Stepwise edits to a nanobody against Psychroflexus phosphoribosylpyrophosphate synthetase

The target is phosphoribosylpyrophosphate synthetase from Psychroflexus, possibly a single domain of it: MDTQTLSQKIEELKQKGYLVNYSVKDNRIVNQDEKIELKIDDLIIDDFFRFEGMSNPSDTSILYAINTENGKKGTLVEGYGVNSSISKALAEKIK

The starting nanobody, numbered sequentially rather than by an antibody scheme, is: EVQLVESGGGVVQPGGSLRLSCVASRITSDDKSMAWYRQTPGNQRDWLATILSEGDTNYADSVKGRFTVSRDNAKNTVYLQMNSLRPEDTALYYCRDTLDDYWGQGTLVTVSS

All structures and binding effects described here come from computation, and none has been measured.

Round 1 combines N58A in CDR2 with L99T in CDR3. Predicted affinity is severely compromised, and the starting design remains the baseline. In that design, Asn58 hydrogen-bonds to the backbone of target Ile45, and Leu99 rests against target Tyr18 and Asp47. Alanine cannot form that side-chain bond and threonine offers less hydrophobic surface, but the variant cannot be placed reliably, so either explanation is an inference.

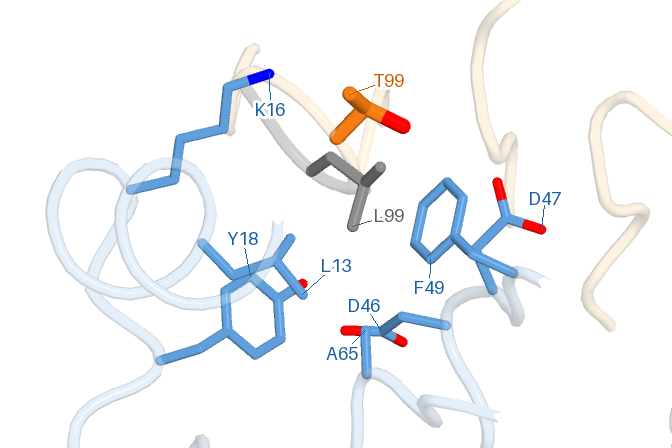
L99T overlaid on the earlier pose near target Leu13, Tyr18 and Asp47, with the old side chain gray, the new one orange and target residues blue. The close-ups each come from a single predicted structure, whose polar contacts are dashed; the text goes by what most predictions agree on, which may be fewer bonds.

Round 2 introduces E54S in CDR2 and T98N and D100Y in CDR3. The variant is expected to bind far less tightly than the baseline and is set aside. Baseline Glu54 only grazes target Arg50, while Thr98 lies against target Asp46 and Asp100 forms a salt bridge with target Lys16. No dependable pose emerges, although the loss of the charge that pairs with Lys16 may contribute.

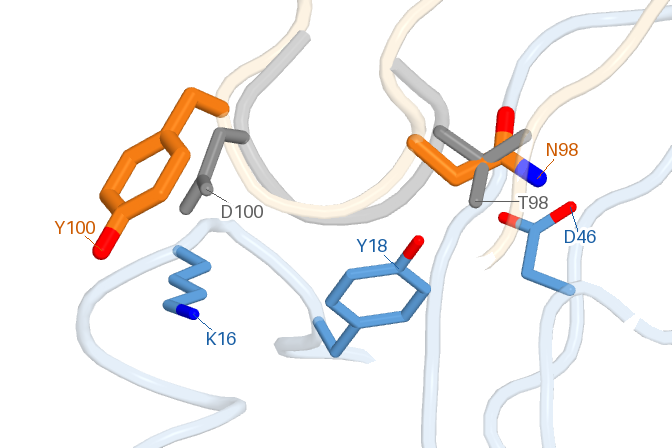
T98N and D100Y overlaid on the earlier pose, with target Lys16, Tyr18 and Asp46.

Round 3 tests T50N in CDR2. The prediction makes it a winner by a wide margin, and it becomes the baseline. Thr50 hardly reaches the target strand at Ile44, Ile45 and Asp46, whereas Asn50 hydrogen-bonds to the Ile45 backbone. An amide suits the exposed backbone of a strand, and the new bond plausibly outweighs the contacts that binder Leu52 and Thr57 lose with target Ile94.

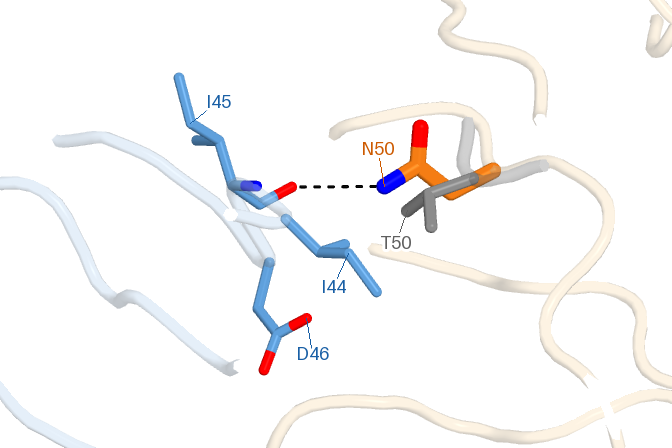
T50N beside target Ile44, Ile45 and Asp46.

Round 4 pairs D56N with N58Q, both in CDR2. Modelled affinity improves, and both edits are carried forward. Asn56 lies against target Phe48 and Ile94 as Asp56 did, but its hydrogen bond goes to the backbone of Ile94 instead of Lys95. Asn58 had come to make only a glancing contact with target Lys93, while the longer Gln58 packs against target Ile45 and bonds to its backbone. Binder Leu52 also gains contact with target Asp46. Extra reach may help, though the edits cannot be credited separately.

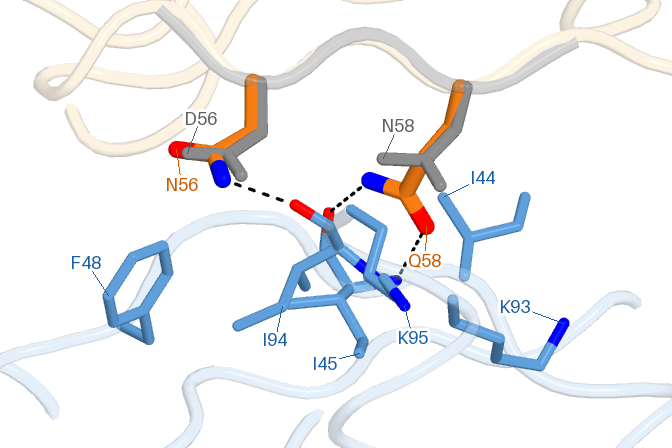
D56N and N58Q with target Ile45, Phe48, Lys93, Ile94 and Lys95.

Round 5 makes S53H and Q58M in CDR2 and L99H in CDR3. Binding should be much weaker by prediction, and the baseline stands. Ser53 hydrogen-bonds to target Asp47 through both backbone and side chain, Gln58 bonds to the target Ile45 backbone, and Leu99 sits against target Leu13, Tyr18 and Asp47. The variant has no trustworthy pose. Histidine may be too bulky at 53 or too polar at 99, and methionine lacks glutamine's amide.

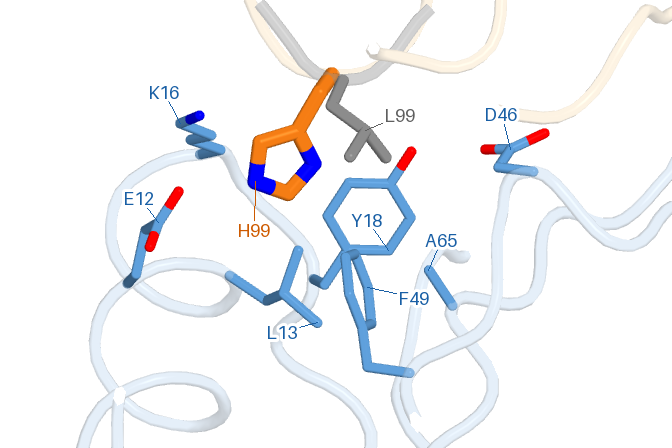
L99H overlaid on the earlier pose, with target Leu13, Lys16, Tyr18 and Asp46.

Round 6 combines N50T and L52F in CDR2 with L99I in CDR3. The set counts as a predicted winner and becomes the baseline. Phe52 covers target Ile45 through Phe48, as Leu52 did, and also reaches Ile94. Ile99 keeps leucine's partners and adds target Asp46. Elsewhere in the binder, Arg96 gains a salt bridge with target Asp46, the Thr98 backbone bonds to target Tyr18, and Gln58 settles against target Lys93. In exchange, positions 50 and 58 give up their bonds to the Ile45 backbone, and Asn56 stops packing against Ile94. Fuller packing seems to compensate, so the benefit of Asn50 may depend on its neighbours.

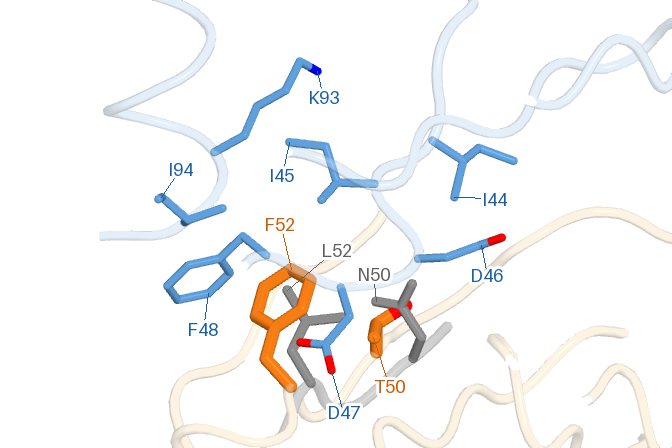
L52F and N50T with target Ile44 through Phe48, Lys93 and Ile94.

Round 7 tests F52I. Computed affinity is heavily compromised, and Phe52 stays. Ile52 still meets target Asp47, Phe48 and Ile94 but no longer covers Ile45 or Asp46. Binder Arg96 loses its salt bridge and Ile99 loses target Asp47, although Gln58 returns to target Ile45. This isolated edit suggests that a smaller, branched side chain cannot span the surface that the phenyl ring covers.

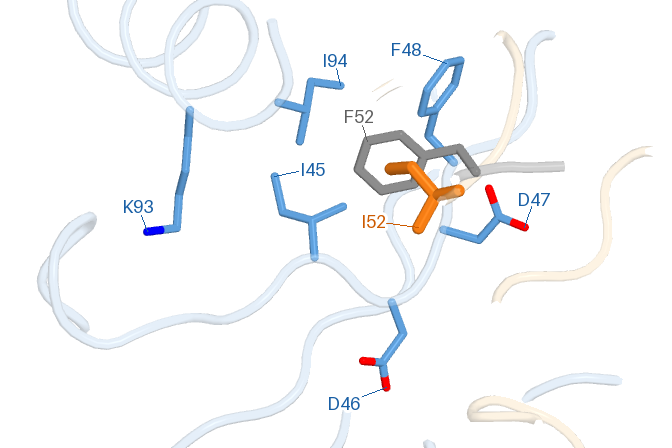
F52I with target Ile45 through Phe48 and Ile94.

Round 8 pairs S33D in CDR1 with D100N in CDR3. The variant is predicted to bind far more weakly than the baseline and is dropped. Ser33 bonds to the backbone of target Asp46 and lies against Asp47, so aspartate would bring negative charge to an already acidic spot. Asn100 removes the charge that pairs with target Lys16. Both explanations are plausible, but there is no reliable pose to check them against.

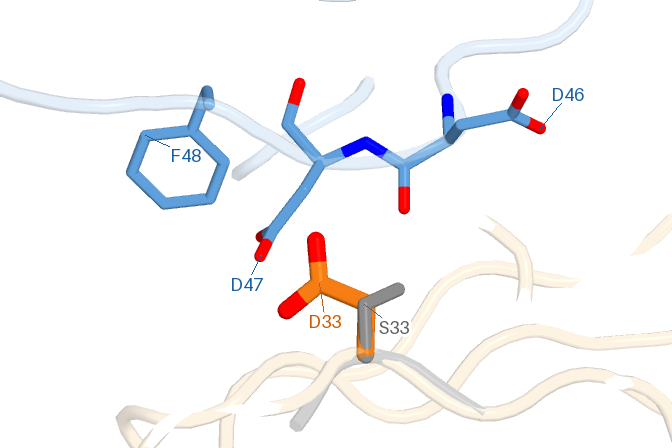
S33D overlaid on the earlier pose, with target Asp46, Asp47 and Phe48.

Round 9 introduces F52T and T98K. The pair is a predicted loser by a large margin and is not kept. Of the ring's partners, Thr52 retains only target Phe48. Lys98 forms a salt bridge with target Asp46 but lacks the hydrogen bonds that Thr98 made to target Tyr18 and the Asp46 backbone. The pose shifts, separating binder Trp47 from target Ile44 and Glu54 from target Phe48, and breaking the Asn56 bond to target Ile94. The new charge pair apparently cannot offset these losses.

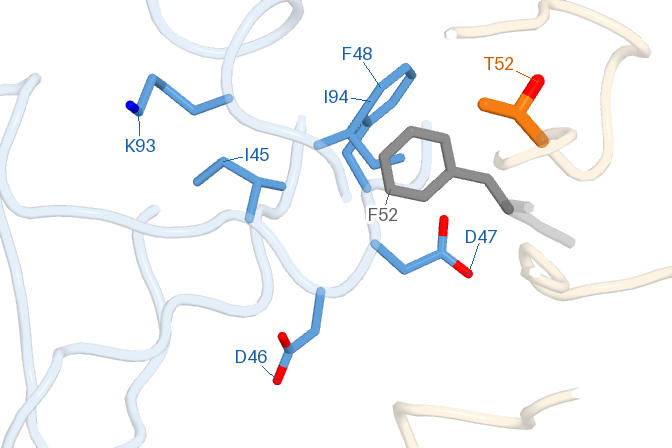
F52T with target Ile45 through Phe48 and Ile94.

Round 10 makes S33P, F52M and E54W. Predicted affinity falls steeply, leaving the baseline unchanged. Proline removes the Ser33 hydroxyl near target Asp46, and methionine replaces the flat ring at 52 with a flexible chain. Tryptophan displaces Glu54, which in this baseline lies against target Phe48 and forms a salt bridge with target Arg50. With no credible pose, the effects cannot be apportioned.

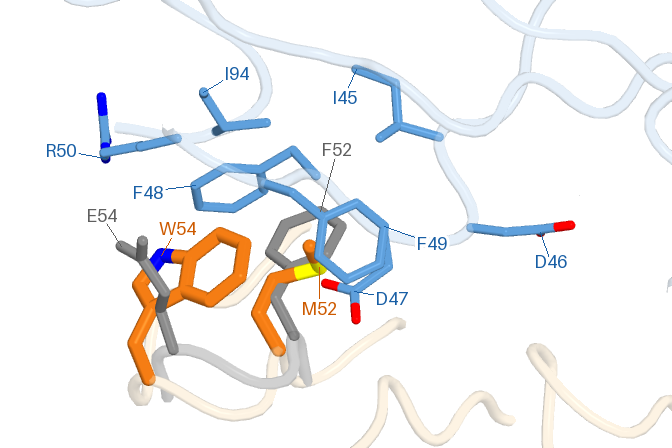
F52M and E54W overlaid on the earlier pose, with target Ile45, Phe48, Arg50 and Ile94.

Round 11 combines E54L, T98D and I99V. This variant should, by computation, bind much less tightly, and it is discarded. Its placement is uncertain, but the baseline suggests reasons. Leu54 cannot pair with target Arg50, Asp98 would face the like charge of target Asp46, and Val99 offers less surface to target Leu13 and Tyr18.

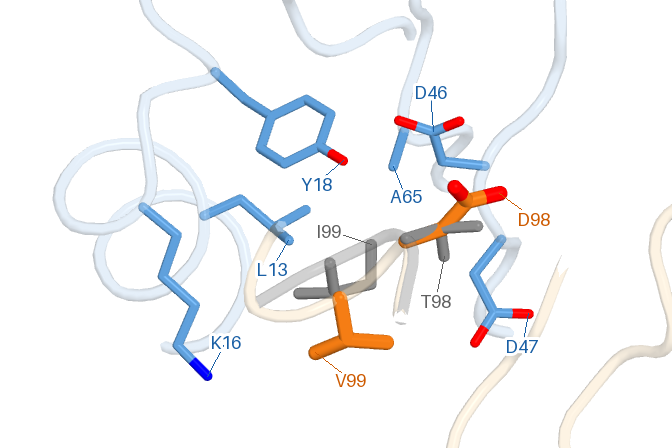
I99V and T98D overlaid on the earlier pose, with target Leu13, Tyr18, Asp46 and Asp47.

Round 12 introduces F52H, Q58E and R96Y, the last in CDR3. The prediction marks the set as a heavy loser, and the baseline holds. His52 and Glu58 both bond to the target Ile45 backbone, Glu58 forms a salt bridge with target Lys93, and binder Asn56 and Ile99 gain packing against target Ile94 and Lys16, respectively. However, His52 leaves target Asp46 and Asp47 uncovered. Tyr96 avoids arginine's like-charge approach to target Lys73 but forfeits the Asp46 salt bridge. Contacts around Asp46 may matter more than those gained.

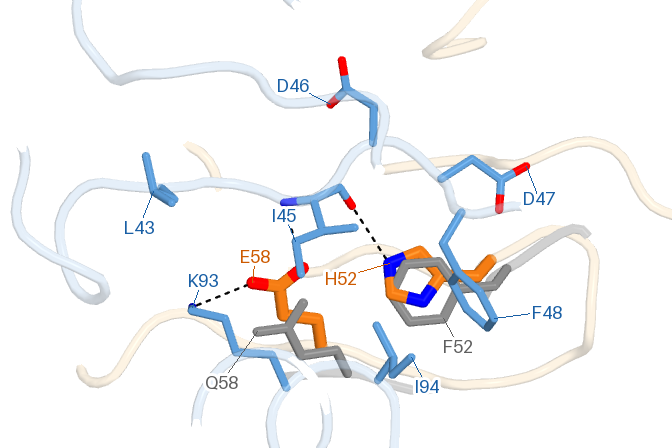
F52H and Q58E with target Ile45 through Phe48, Lys93 and Ile94.

Round 13 makes F52K, N56S and T98S. Expected affinity is greatly compromised, so none is retained. Lysine puts a charge where the ring met target Ile45, Phe48 and Ile94. Ser56 may be too short to bond to the Ile94 backbone, and Ser98 lacks threonine's methyl group beside target Asp46. These remain conjectures because no firm pose is found.

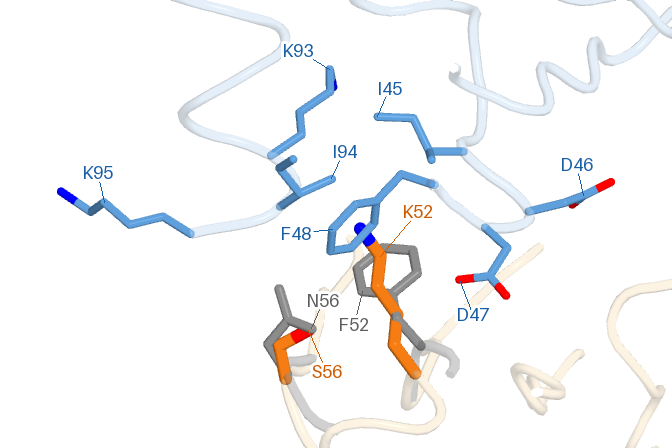
F52K and N56S overlaid on the earlier pose, with target Ile45, Phe48, Ile94 and Lys95.

Round 14 tests T50V. The variant is predicted to bind about as well as the baseline, which keeps Thr50. Threonine and valine are similar in shape, and each only brushes target Ile45 and Asp46, so the hydroxyl appears to contribute little here.

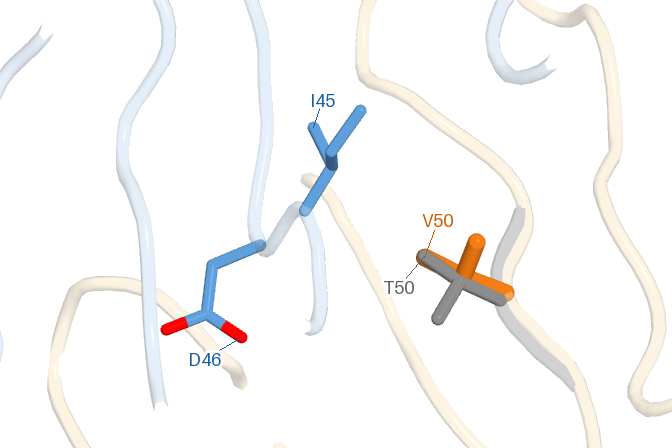
T50V beside target Ile45 and Asp46.

Round 15 pairs F52L with N56D, restoring the starting residues. The pair comes out as a predicted loser and is not adopted. Leu52 keeps target Ile45, Phe48 and Ile94 but loses Asp46 and Asp47. Asp56 packs against Phe48 and Ile94 without asparagine's bond to the Ile94 backbone. Binder Gln58 regains target Ile45, but the salt bridges of binder Glu54 and Arg96 disappear. The pattern at Asp46 resembles that of F52I, although N56D may share responsibility.

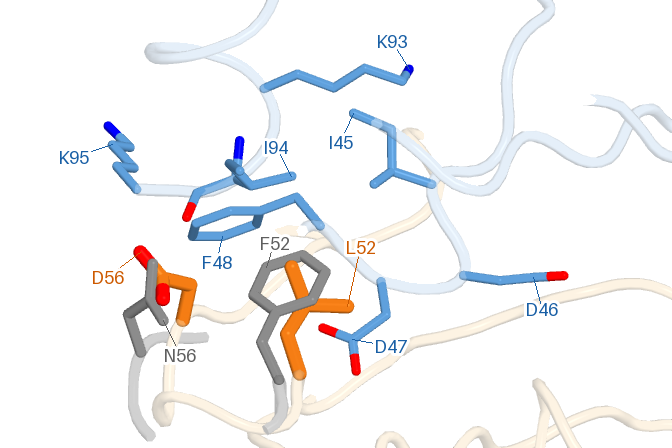
F52L and N56D with target Ile45 through Phe48, Ile94 and Lys95.

Round 16 tests E54W alone. Modelled affinity drops sharply, and Glu54 is kept. Trp54 still lies against target Phe48 but cannot form the salt bridge with target Arg50. Binder Ser33 loses its bond to the target Asp46 backbone, Phe52 loses contact with Asp46, and Ser53 loses its backbone bond to target Asp47. Beyond removing a charge, the bulky indole probably disturbs how the neighbouring residues sit on the strand.

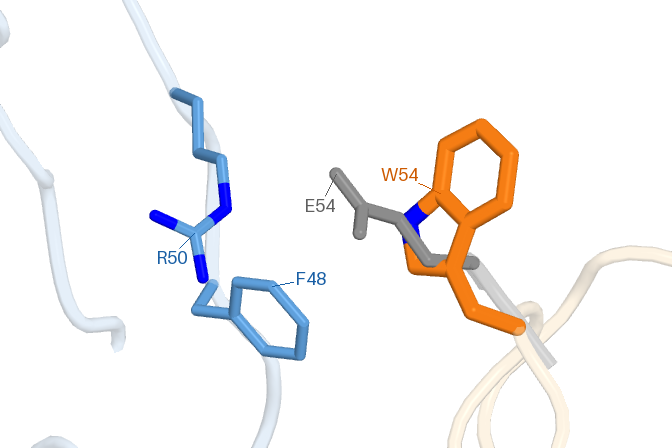
E54W with target Phe48 and Arg50.

Round 17 combines E54S with N56F. The variant is expected to bind less tightly, and the baseline remains. Both new side chains still touch target Phe48, but Ser54 loses the salt bridge with target Arg50 and Phe56 loses the bond to the target Ile94 backbone. Packing against Phe48 alone seems insufficient to replace these polar contacts.

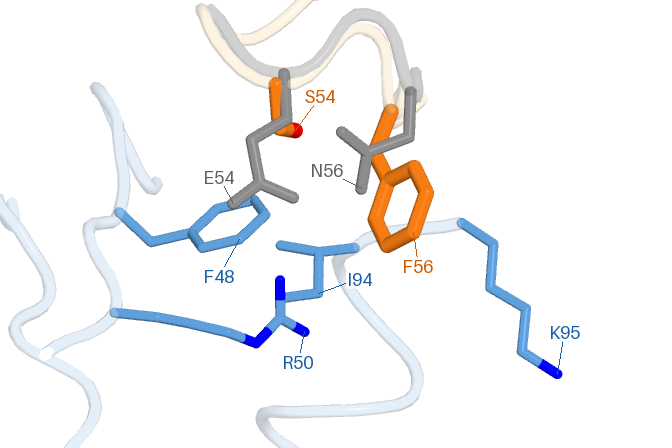
N56F and E54S with target Phe48, Arg50, Ile94 and Lys95.

Round 18 makes F52L, N56F and I99L. By prediction the set loses badly, and it is rejected. Phe56 spreads over target Phe48, Ile94 and Lys95 but makes no hydrogen bond, while Leu52 and Leu99 both lose target Asp46. Binder Glu54 leaves Phe48, and Gln58 regains its bond to the target Ile45 backbone. Thinner coverage of Asp46 again accompanies the decline and may contribute to it.

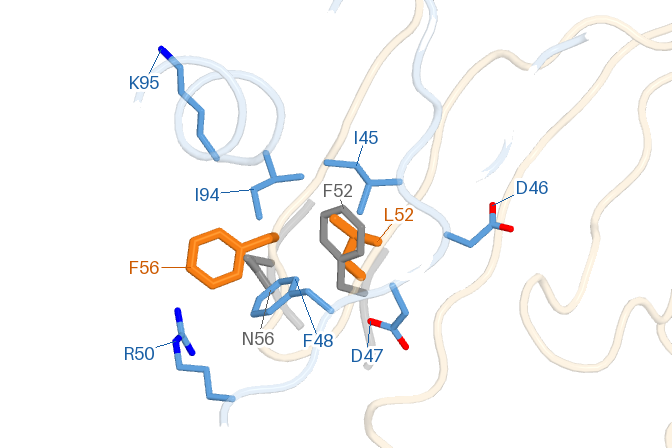
F52L and N56F with target Ile45 through Phe48, Ile94 and Lys95.

Round 19 combines T50V, F52W and D100S. Computed affinity is severely compromised, and the baseline is retained. The variant has no dependable pose. Because T50V was neutral alone, the likelier causes are an oversized ring at 52, the loss of the Asp100 salt bridge with target Lys16, or both.

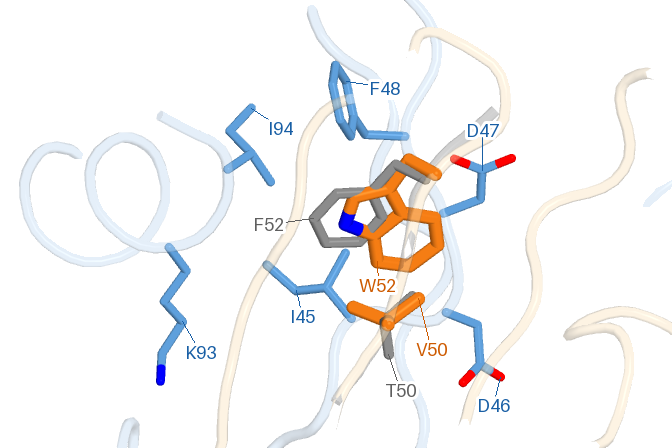
F52W and T50V overlaid on the earlier pose, with target Ile45 through Phe48 and Ile94.

The best design overall comes from round 6 and differs from the start by L52F, D56N, N58Q and L99I, with position 50 back at threonine. It has a confidently modelled interface and is predicted to bind far better than the starting nanobody. Its sequence is: EVQLVESGGGVVQPGGSLRLSCVASRITSDDKSMAWYRQTPGNQRDWLATIFSEGNTQYADSVKGRFTVSRDNAKNTVYLQMNSLRPEDTALYYCRDTIDDYWGQGTLVTVSS

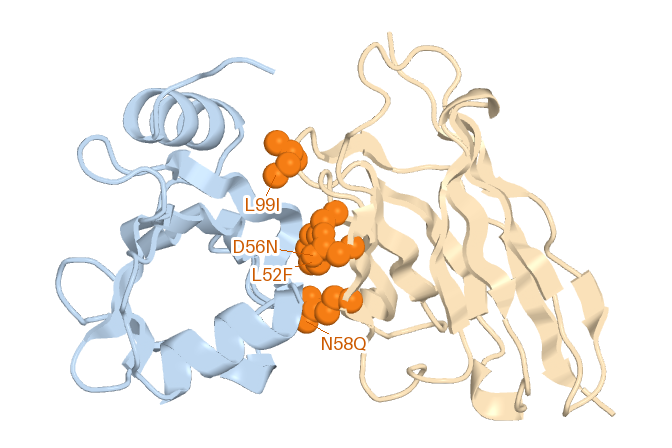
The final complex, with the target pale blue, the binder pale orange and side chains that differ from the start as orange spheres.

The predictions favor a binder that closely covers the target strand from Ile44 to Arg50, especially Asp46 and Asp47. Phenylalanine is preferred at binder position 52, spanning that strand and reaching target Ile94, and every variant that replaces it scores worse. The favored design surrounds it with small hydroxyl residues, Ser33, Ser53 and Thr98, which hydrogen-bond to the target's acidic pair. Binder Ile99 supplies hydrophobic contact with target Leu13 and Tyr18, and framework Trp47 covers target Ile44.

Around this core, the predictions favor complementary charges, pairing binder Glu54 with target Arg50, binder Arg96 with target Asp46, and binder Asp100 with target Lys16. Amides suit binder positions 56 and 58, beside target Ile94 and Lys93. Position 50 accepts threonine or valine in the final setting, although asparagine helps in the starting one.

The clearest edits to avoid are isoleucine at 52 and tryptophan at 54, each tested alone. Combined edits also argue, less directly, against placing acids beside target Asp46 and Asp47, removing the charge at binder position 100, or gaining peripheral contacts at the expense of those around Asp46.